Mutating a nanobody against a TY-Chap C-terminal domain

The nanobody covers a largely helical surface on a TY-Chap C-terminal domain-containing protein from Actinomycetes. Aromatic and aliphatic side chains lie there beside several acidic ones, and the binder meets them with its CDR2 and CDR3 loops. All structures and binding outcomes here are computed, and none has been tested by experiment.

Target sequence: MTLRRDQIEWACADSTALIELVGFGMDEVVELRELAEHEWDRGNAEIAQHLEQEASAWGHTVRLLRAALAAAGIEEHTGRHRRAS

Starting nanobody: QVQLQESGGGSVQAGGSLKLSCAASGRALSDYAVGWFRQAPGQDREFVATILKAGFTFYADSVKGRFTISRDNAKNTGYLQMNSLKPEDTAVYYCAAGERPSRYNQNVYDYWGQGTQVTVSS

Computed backbone of the complex, before any changes:
Amino acid sequence: MTLRRDQIEWACADSTALIELVGFGMDEVVELRELAEHEWDRGNAEIAQHLEQEASAWGHTVRLLRAALAAAGIEEHTGRHRRAS
Amino acid sequence: QVQLQESGGGSVQAGGSLKLSCAASGRALSDYAVGWFRQAPGQDREFVATILKAGFTFYADSVKGRFTISRDNAKNTGYLQMNSLKPEDTAVYYCAAGERPSRYNQNVYDYWGQGTQVTVSS
């Protein structure tokens, strides 16, 4: 588990926090995959598989956060008249 | 541009607690993520915890549930509360600051303290 639900809700309430967290998560995916590749090359399959599982979990989390960022960015890009609720 | 100074290290028995401080000067620590790393003799420096600018926290699996990272931007200081200490936690602890934190890439942290020794006896 990369983030708790309350952390995700926190990020969705603040676009600046969301941008920071997306950046962090994307870096985690890259770093974990590189570490996993290194461990595969050393023959440490169990360690490599764990690192890949963690990278995949971060990838999923990042996709959720990017969707929230895109929704906020779509609103900001419209130049905006706020929609009537 | 940022100078970091750790304090609060020392010797404690297993099961004890210590609170480390990371005092920053030169610039506001609120502009940075803060990380704590540690290095035991003969080992590579390893990630312990980080707190992002927005306040999200992440921990190494070995310290989850026992350590808590925090910061007080008014005092320009980061903290690491260490509870339920084990002999395996014995290390020099370093604080670090950077705009782009990482658990596995220490090169992204621009500023580092000199370290404070934590010794946990059984």

Residues are numbered sequentially along each chain, without an antibody numbering scheme. Every mutation is in the binder. Each mutant is built from and compared with the reference, the best design so far, which is initially the starting nanobody.

1. P101F with N105L is predicted to impair binding. In CDR3, phenylalanine lies against target F24 just as proline did, while leucine loses the asparagine's faint contact with target E31. Binder S102 gains a hydrogen bond to E31, but this evidently does not compensate. Proline may be useful for restraining the loop. The starting design remains the reference.

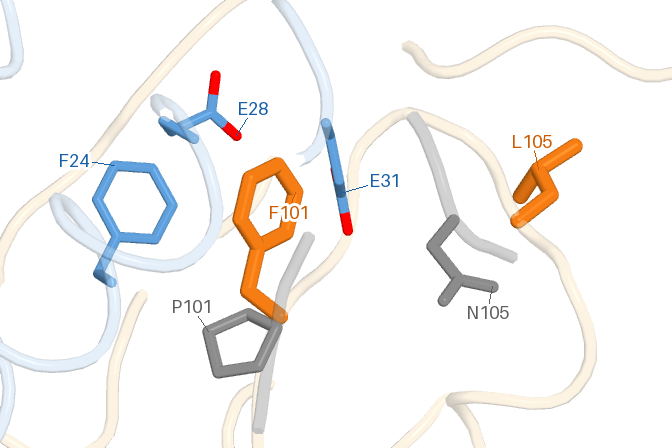
P101F and N105L near target F24, E28 and E31, with old side chains in gray, new ones in orange and target residues in blue. In every panel, a dashed line is a polar contact in that particular model; only those that persist from model to model count as bonds in the text.

2. Together, F56M, G98S and Y104L are predicted to improve binding greatly. In CDR2, methionine keeps the phenylalanine's contacts with target Q7, W10 and L21, though not A11 and A17. In CDR3, leucine retains target E31 and L32 but gives up L35, and position 98 stays out of contact. The binder's T57 gains a backbone hydrogen bond to target Q7, while its S102 and N105 engage E31. Replacing two rigid rings may let both loops settle more closely. This mutant becomes the reference.

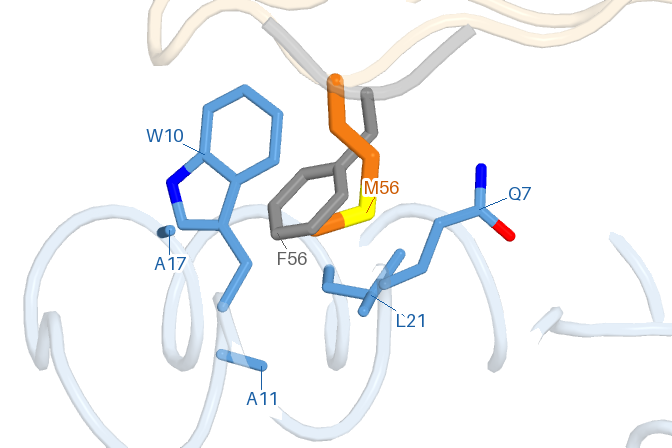
F56M among target Q7, W10, A11, A17 and L21.

3. T50V with N107G is predicted to stabilize the complex. Valine, like the similarly shaped threonine, only grazes target F24, and position 107 has no lasting target contact before or after. Binder L52 even loses its contact with F24. The contacts do not explain the gain, and both mutations are carried forward.

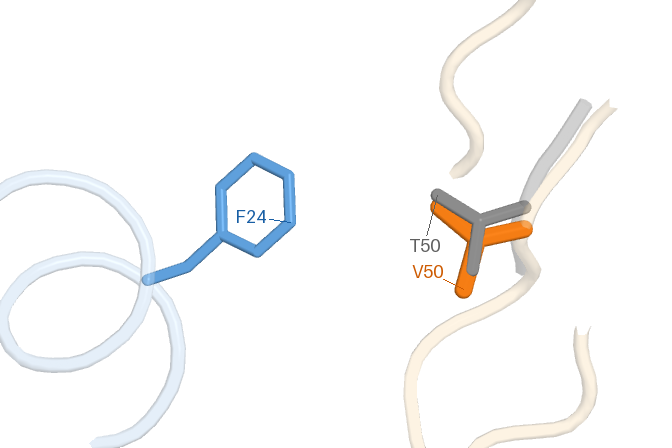
T50V beside target F24.

4. G55W and P101F are predicted to destabilize the complex severely. The mutant cannot be placed reliably on the target, so its contacts are unknown. In the reference, G55 skims target W10, and P101 skims target F24 and D27. Large rings may crowd these sites or distort the loops. The reference is kept.

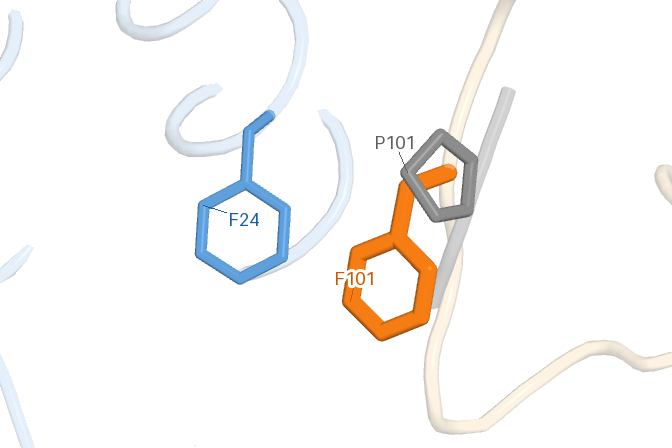
P101F beside target F24.

5. The pair G55L and R103K is predicted to impair binding sharply. Leucine finds no lasting partner. Lysine lies against target F24 and E28 but loses the arginine's salt bridges to target E28 and E54, and new contacts elsewhere do not make up the difference. Positive charge alone may be insufficient here, since arginine's broad guanidinium group spans two carboxylates more readily than lysine's amine. Neither mutation is retained.

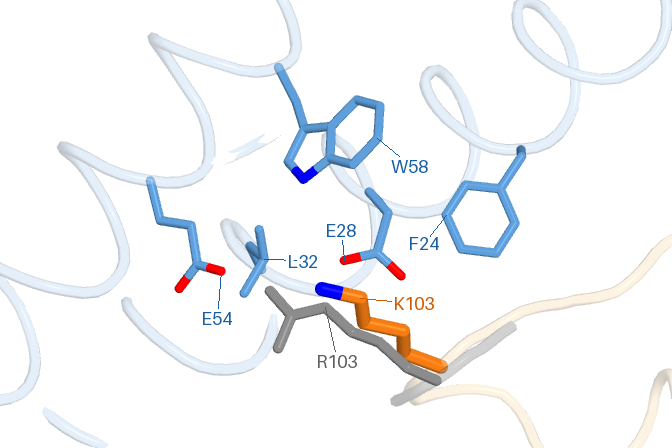
R103K with target F24, E28, L32, E54 and W58.

6. A28T combined with the reversion M56F is predicted to impair binding. Position 28, in CDR1, stays clear of the target. Phenylalanine keeps target W10 and L21 and reaches A17, but loses Q7, and binder N105 leaves target E31. With no direct role apparent for position 28, the result suggests that flexible methionine suits this patch better. The reference stands.

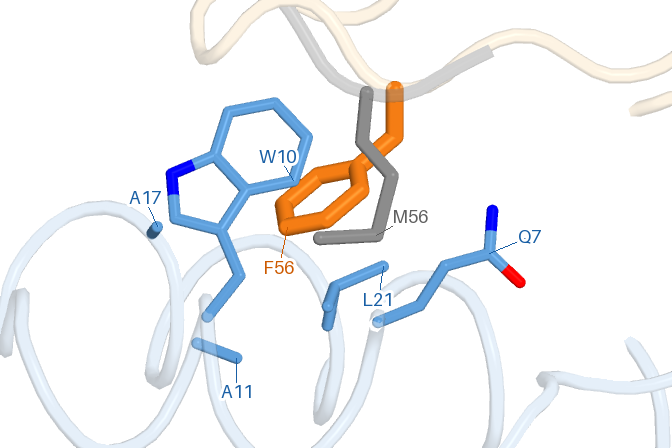
M56F among target Q7, W10, A11, A17 and L21.

7. L52V, G55Q and N105D together are predicted to destabilize the complex greatly. No dependable binding arrangement emerges. Valine shortens a side chain that rested on target E20, glutamine adds bulk near target W10, and aspartate brings negative charge to a position beside target E31. Any of these could be responsible, and all are discarded.

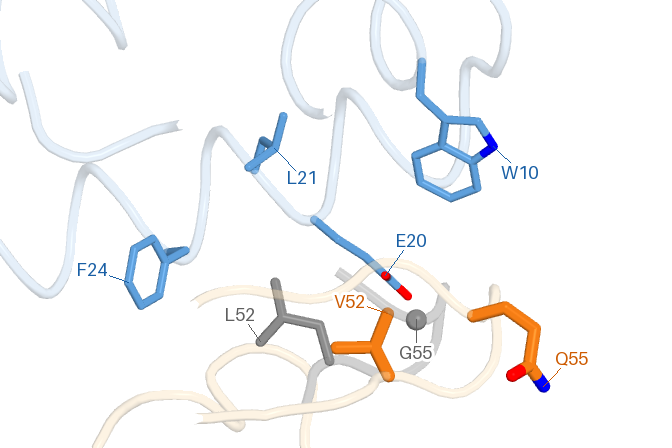
L52V and G55Q near target W10, E20, L21 and F24.

8. The mutant carrying M56F, R100T and L104Y is predicted to impair binding severely. The restored rings reach further, F56 to target A17 and Y104 to target E28 and L35. However, threonine exchanges the arginine's salt bridge with target D27 for contacts with G79 and R80 near the target's C-terminus, including a hydrogen bond to R80. Binder S102 also loses its hydrogen bond to target E31. Broader contact seems a poor substitute for these polar pairings, and the reference is unchanged.

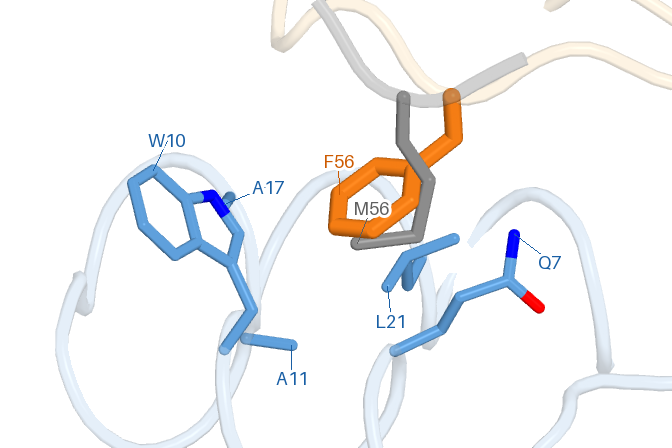
M56F with target Q7, W10, A11, A17 and L21.

9. For S102A with R103Y, the prediction is a strongly destabilized complex. Alanine lacks the hydroxyl for bonding to target E31, and tyrosine lacks the charge for salt bridges to target E28 and E54. The binder shifts, leaving A102 only brushing target F24 and D27, and Y103 brushing target E20. The original pair probably helps hold CDR3 in register, and it stays in the reference.

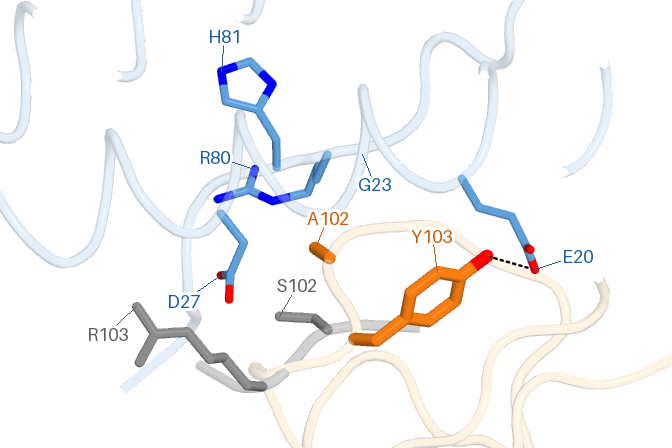
R103Y and S102A near target E20, G23, D27, R80 and H81, with the old binder laid onto the new pose.

10. K53S and L104R are predicted to impair binding. Serine keeps the backbone hydrogen bond to target E20 and adds another hydrogen bond, but loses the lysine's packing against that residue. Arginine retains target E31 and L32 and forms a salt bridge with E28, while binder S102 loses its bond to E31. New polar interactions may not repay the cost of shedding water and disturbing neighbors. The mutant is set aside.

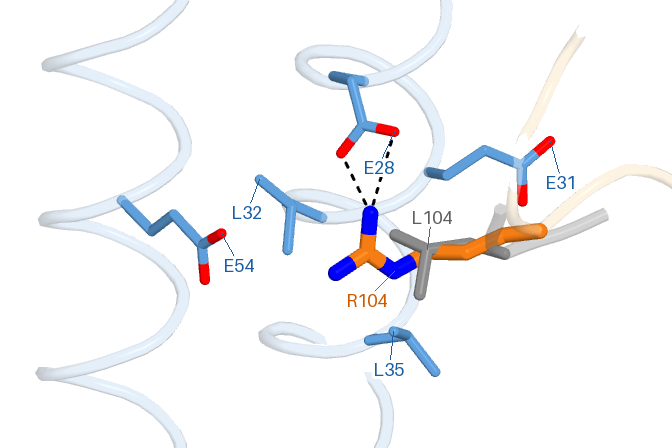
L104R with target E28, E31, L32, L35 and E54.

11. G55Y with R100K is predicted to destabilize the complex markedly. Neither new side chain holds a target contact, so the salt bridge to target D27 disappears, and binder F58 also loses target L21. Lysine again fails to reproduce an arginine's pairing. Every replacement of G55 so far has also fared badly, though always alongside other mutations, suggesting that CDR2 needs glycine's small size or backbone freedom. The reference is retained.

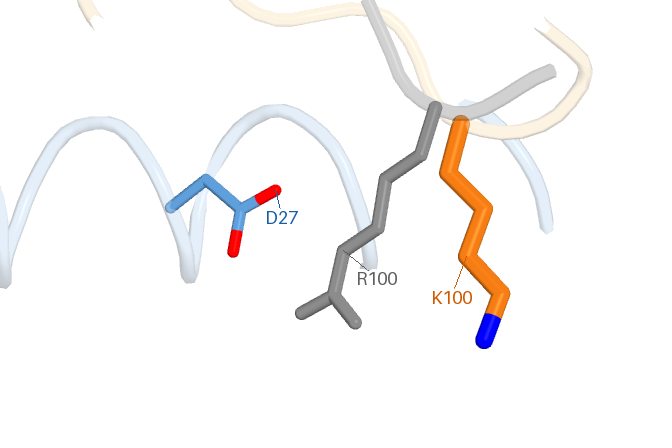
R100K near target D27.

12. S102D and R103E are predicted to impair binding drastically. The modelled binder finds no reliable position. Two carboxylates replace the residues that paired with target E31, E28 and E54, so repulsion from this acidic patch is a likely cause. Both mutations are dropped.

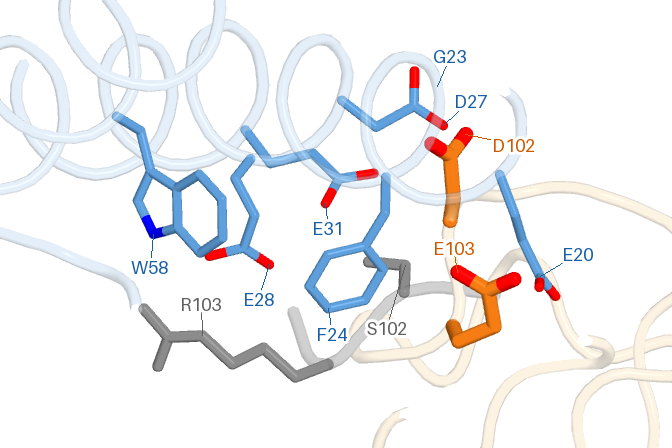
R103E and S102D near target F24, D27, E28 and E31, with the mutant laid onto the earlier design's pose.

13. M56F, R103A and L104Y in combination are predicted to destabilize the complex. Phenylalanine adds target A11 and A17. Alanine gives up both salt bridges, though it touches target M1 and makes a backbone hydrogen bond to E28. Tyrosine trades target E31 for E28 and L35 and hydrogen-bonds to E54, while binder S102 loses E31. Tyrosine's bond to an abandoned partner of R103 may explain why the setback is smaller than in other mutants lacking this arginine. The reference does not change.

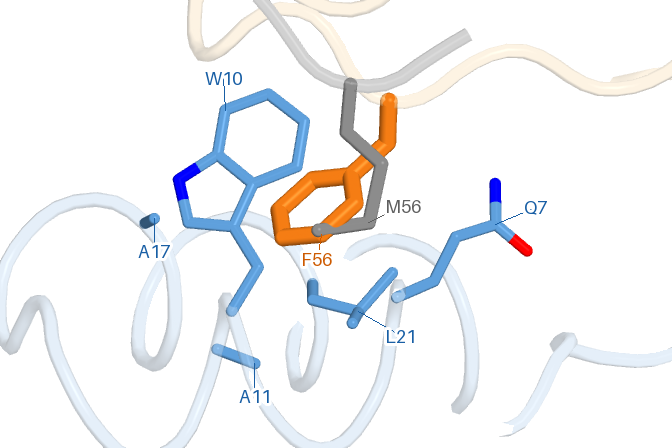
M56F against target Q7, W10, A11, A17 and L21.

14. V50T, L104R and Q106E are together predicted to impair binding. Position 50 still only grazes target F24, and position 106 remains out of contact. This time R104 forms a salt bridge with target E54, keeping L32 but leaving E31. Binder N105 gains a hydrogen bond to E31 as S102 loses its own. That loss accompanies both mutants with R104, hinting that the long side chain unsettles the loop. The reference is kept.

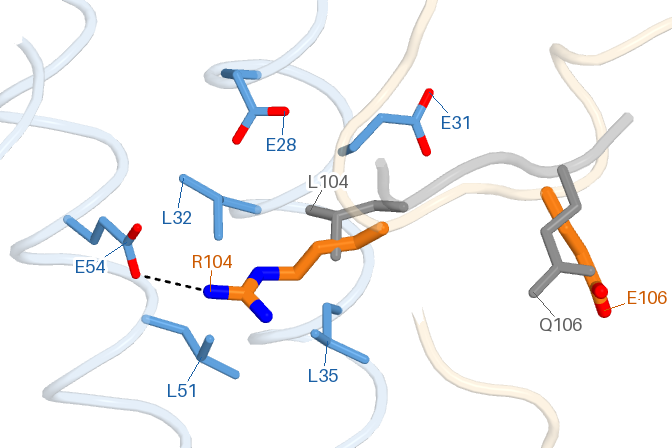
L104R and Q106E near target E28, E31, L32, L35, L51 and E54.

15. A large loss of stability is predicted for the complex carrying T57Y, P101S and R103S. Tyrosine preserves the backbone hydrogen bond to target Q7, but the binder shifts. S101 merely skims target D27, and S103 rests against D27 instead of bridging E28 and E54. The binder's R100 and S102 lose their bonds to target D27 and E31 as well, suggesting that the CDR3 contacts depend on one another. None of these mutations is adopted.

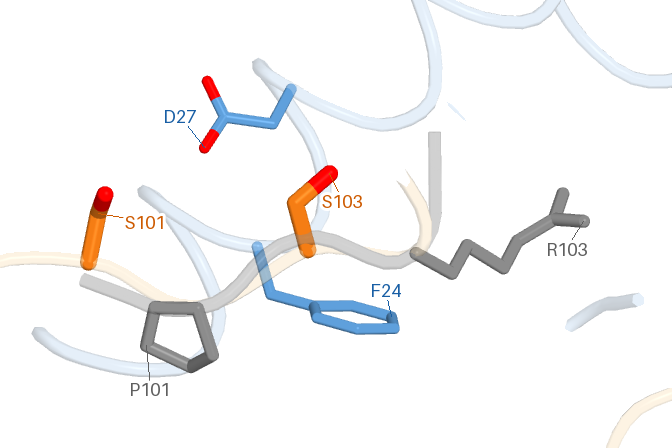
R103S and P101S near target F24 and D27, with the old binder laid onto the new pose.

16. A33G with K53I is predicted to improve binding. Position 33, in CDR1, has no lasting target contact either way. Isoleucine keeps both the backbone hydrogen bond and the packing against target E20, and binder L52 regains target F24. The lysine showed no salt bridge, so a nonpolar side chain may serve equally well or better, although the two mutations cannot be separated. This mutant becomes the reference.

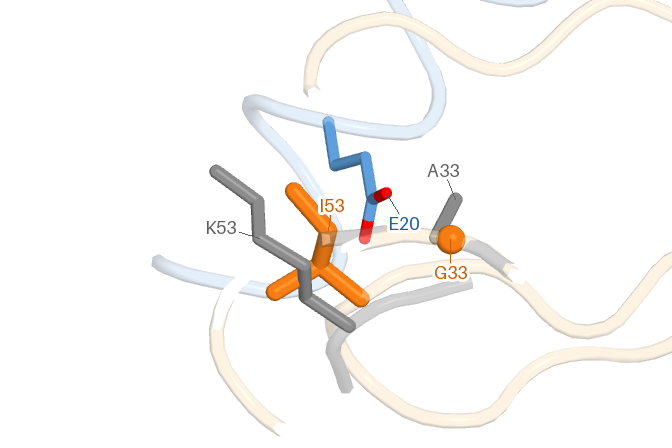
K53I and A33G, shown with target E20.

The best design overall carries A33G, T50V, K53I, F56M, G98S, Y104L and N107G. It has a confidently modelled interface and is predicted to bind far better than the starting nanobody.

Final nanobody: QVQLQESGGGSVQAGGSLKLSCAASGRALSDYGVGWFRQAPGQDREFVAVILIAGMTFYADSVKGRFTISRDNAKNTGYLQMNSLKPEDTAVYYCAASERPSRLNQGVYDYWGQGTQVTVSS

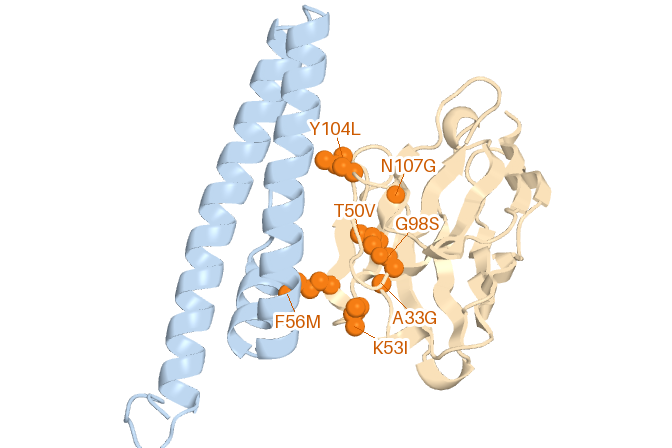
The whole final complex, with the target in pale blue, the binder in pale orange and side chains that differ from the start as orange spheres.

The predictions favor a binder that treats this surface as two patches, although the evidence for each position comes from combined mutations. On the more hydrophobic patch, CDR2 supplies nonpolar side chains: L52 against target E20 and F24, flexible M56 against Q7, W10, A11 and L21, and aromatic F58 against L3, L21, F24 and W58. Backbone hydrogen bonds join binder I53 and A54 to target E20, and binder T57 to target Q7.

On the acidic patch, the predictions favor arginine at binder position 100 for target D27 and at 103 for target E28 and E54. A small hydrogen-bond donor at 102 and a neutral polar residue at 105 meet target E31, while leucine at 104 covers E31 and L32. Glycine at 55 and proline at 101 are best preserved, probably for loop shape. The predictions argue against acidic residues facing the target's glutamates, lysine in place of either arginine, phenylalanine at 56, and tyrosine or arginine at 104, even where these offer extra contacts.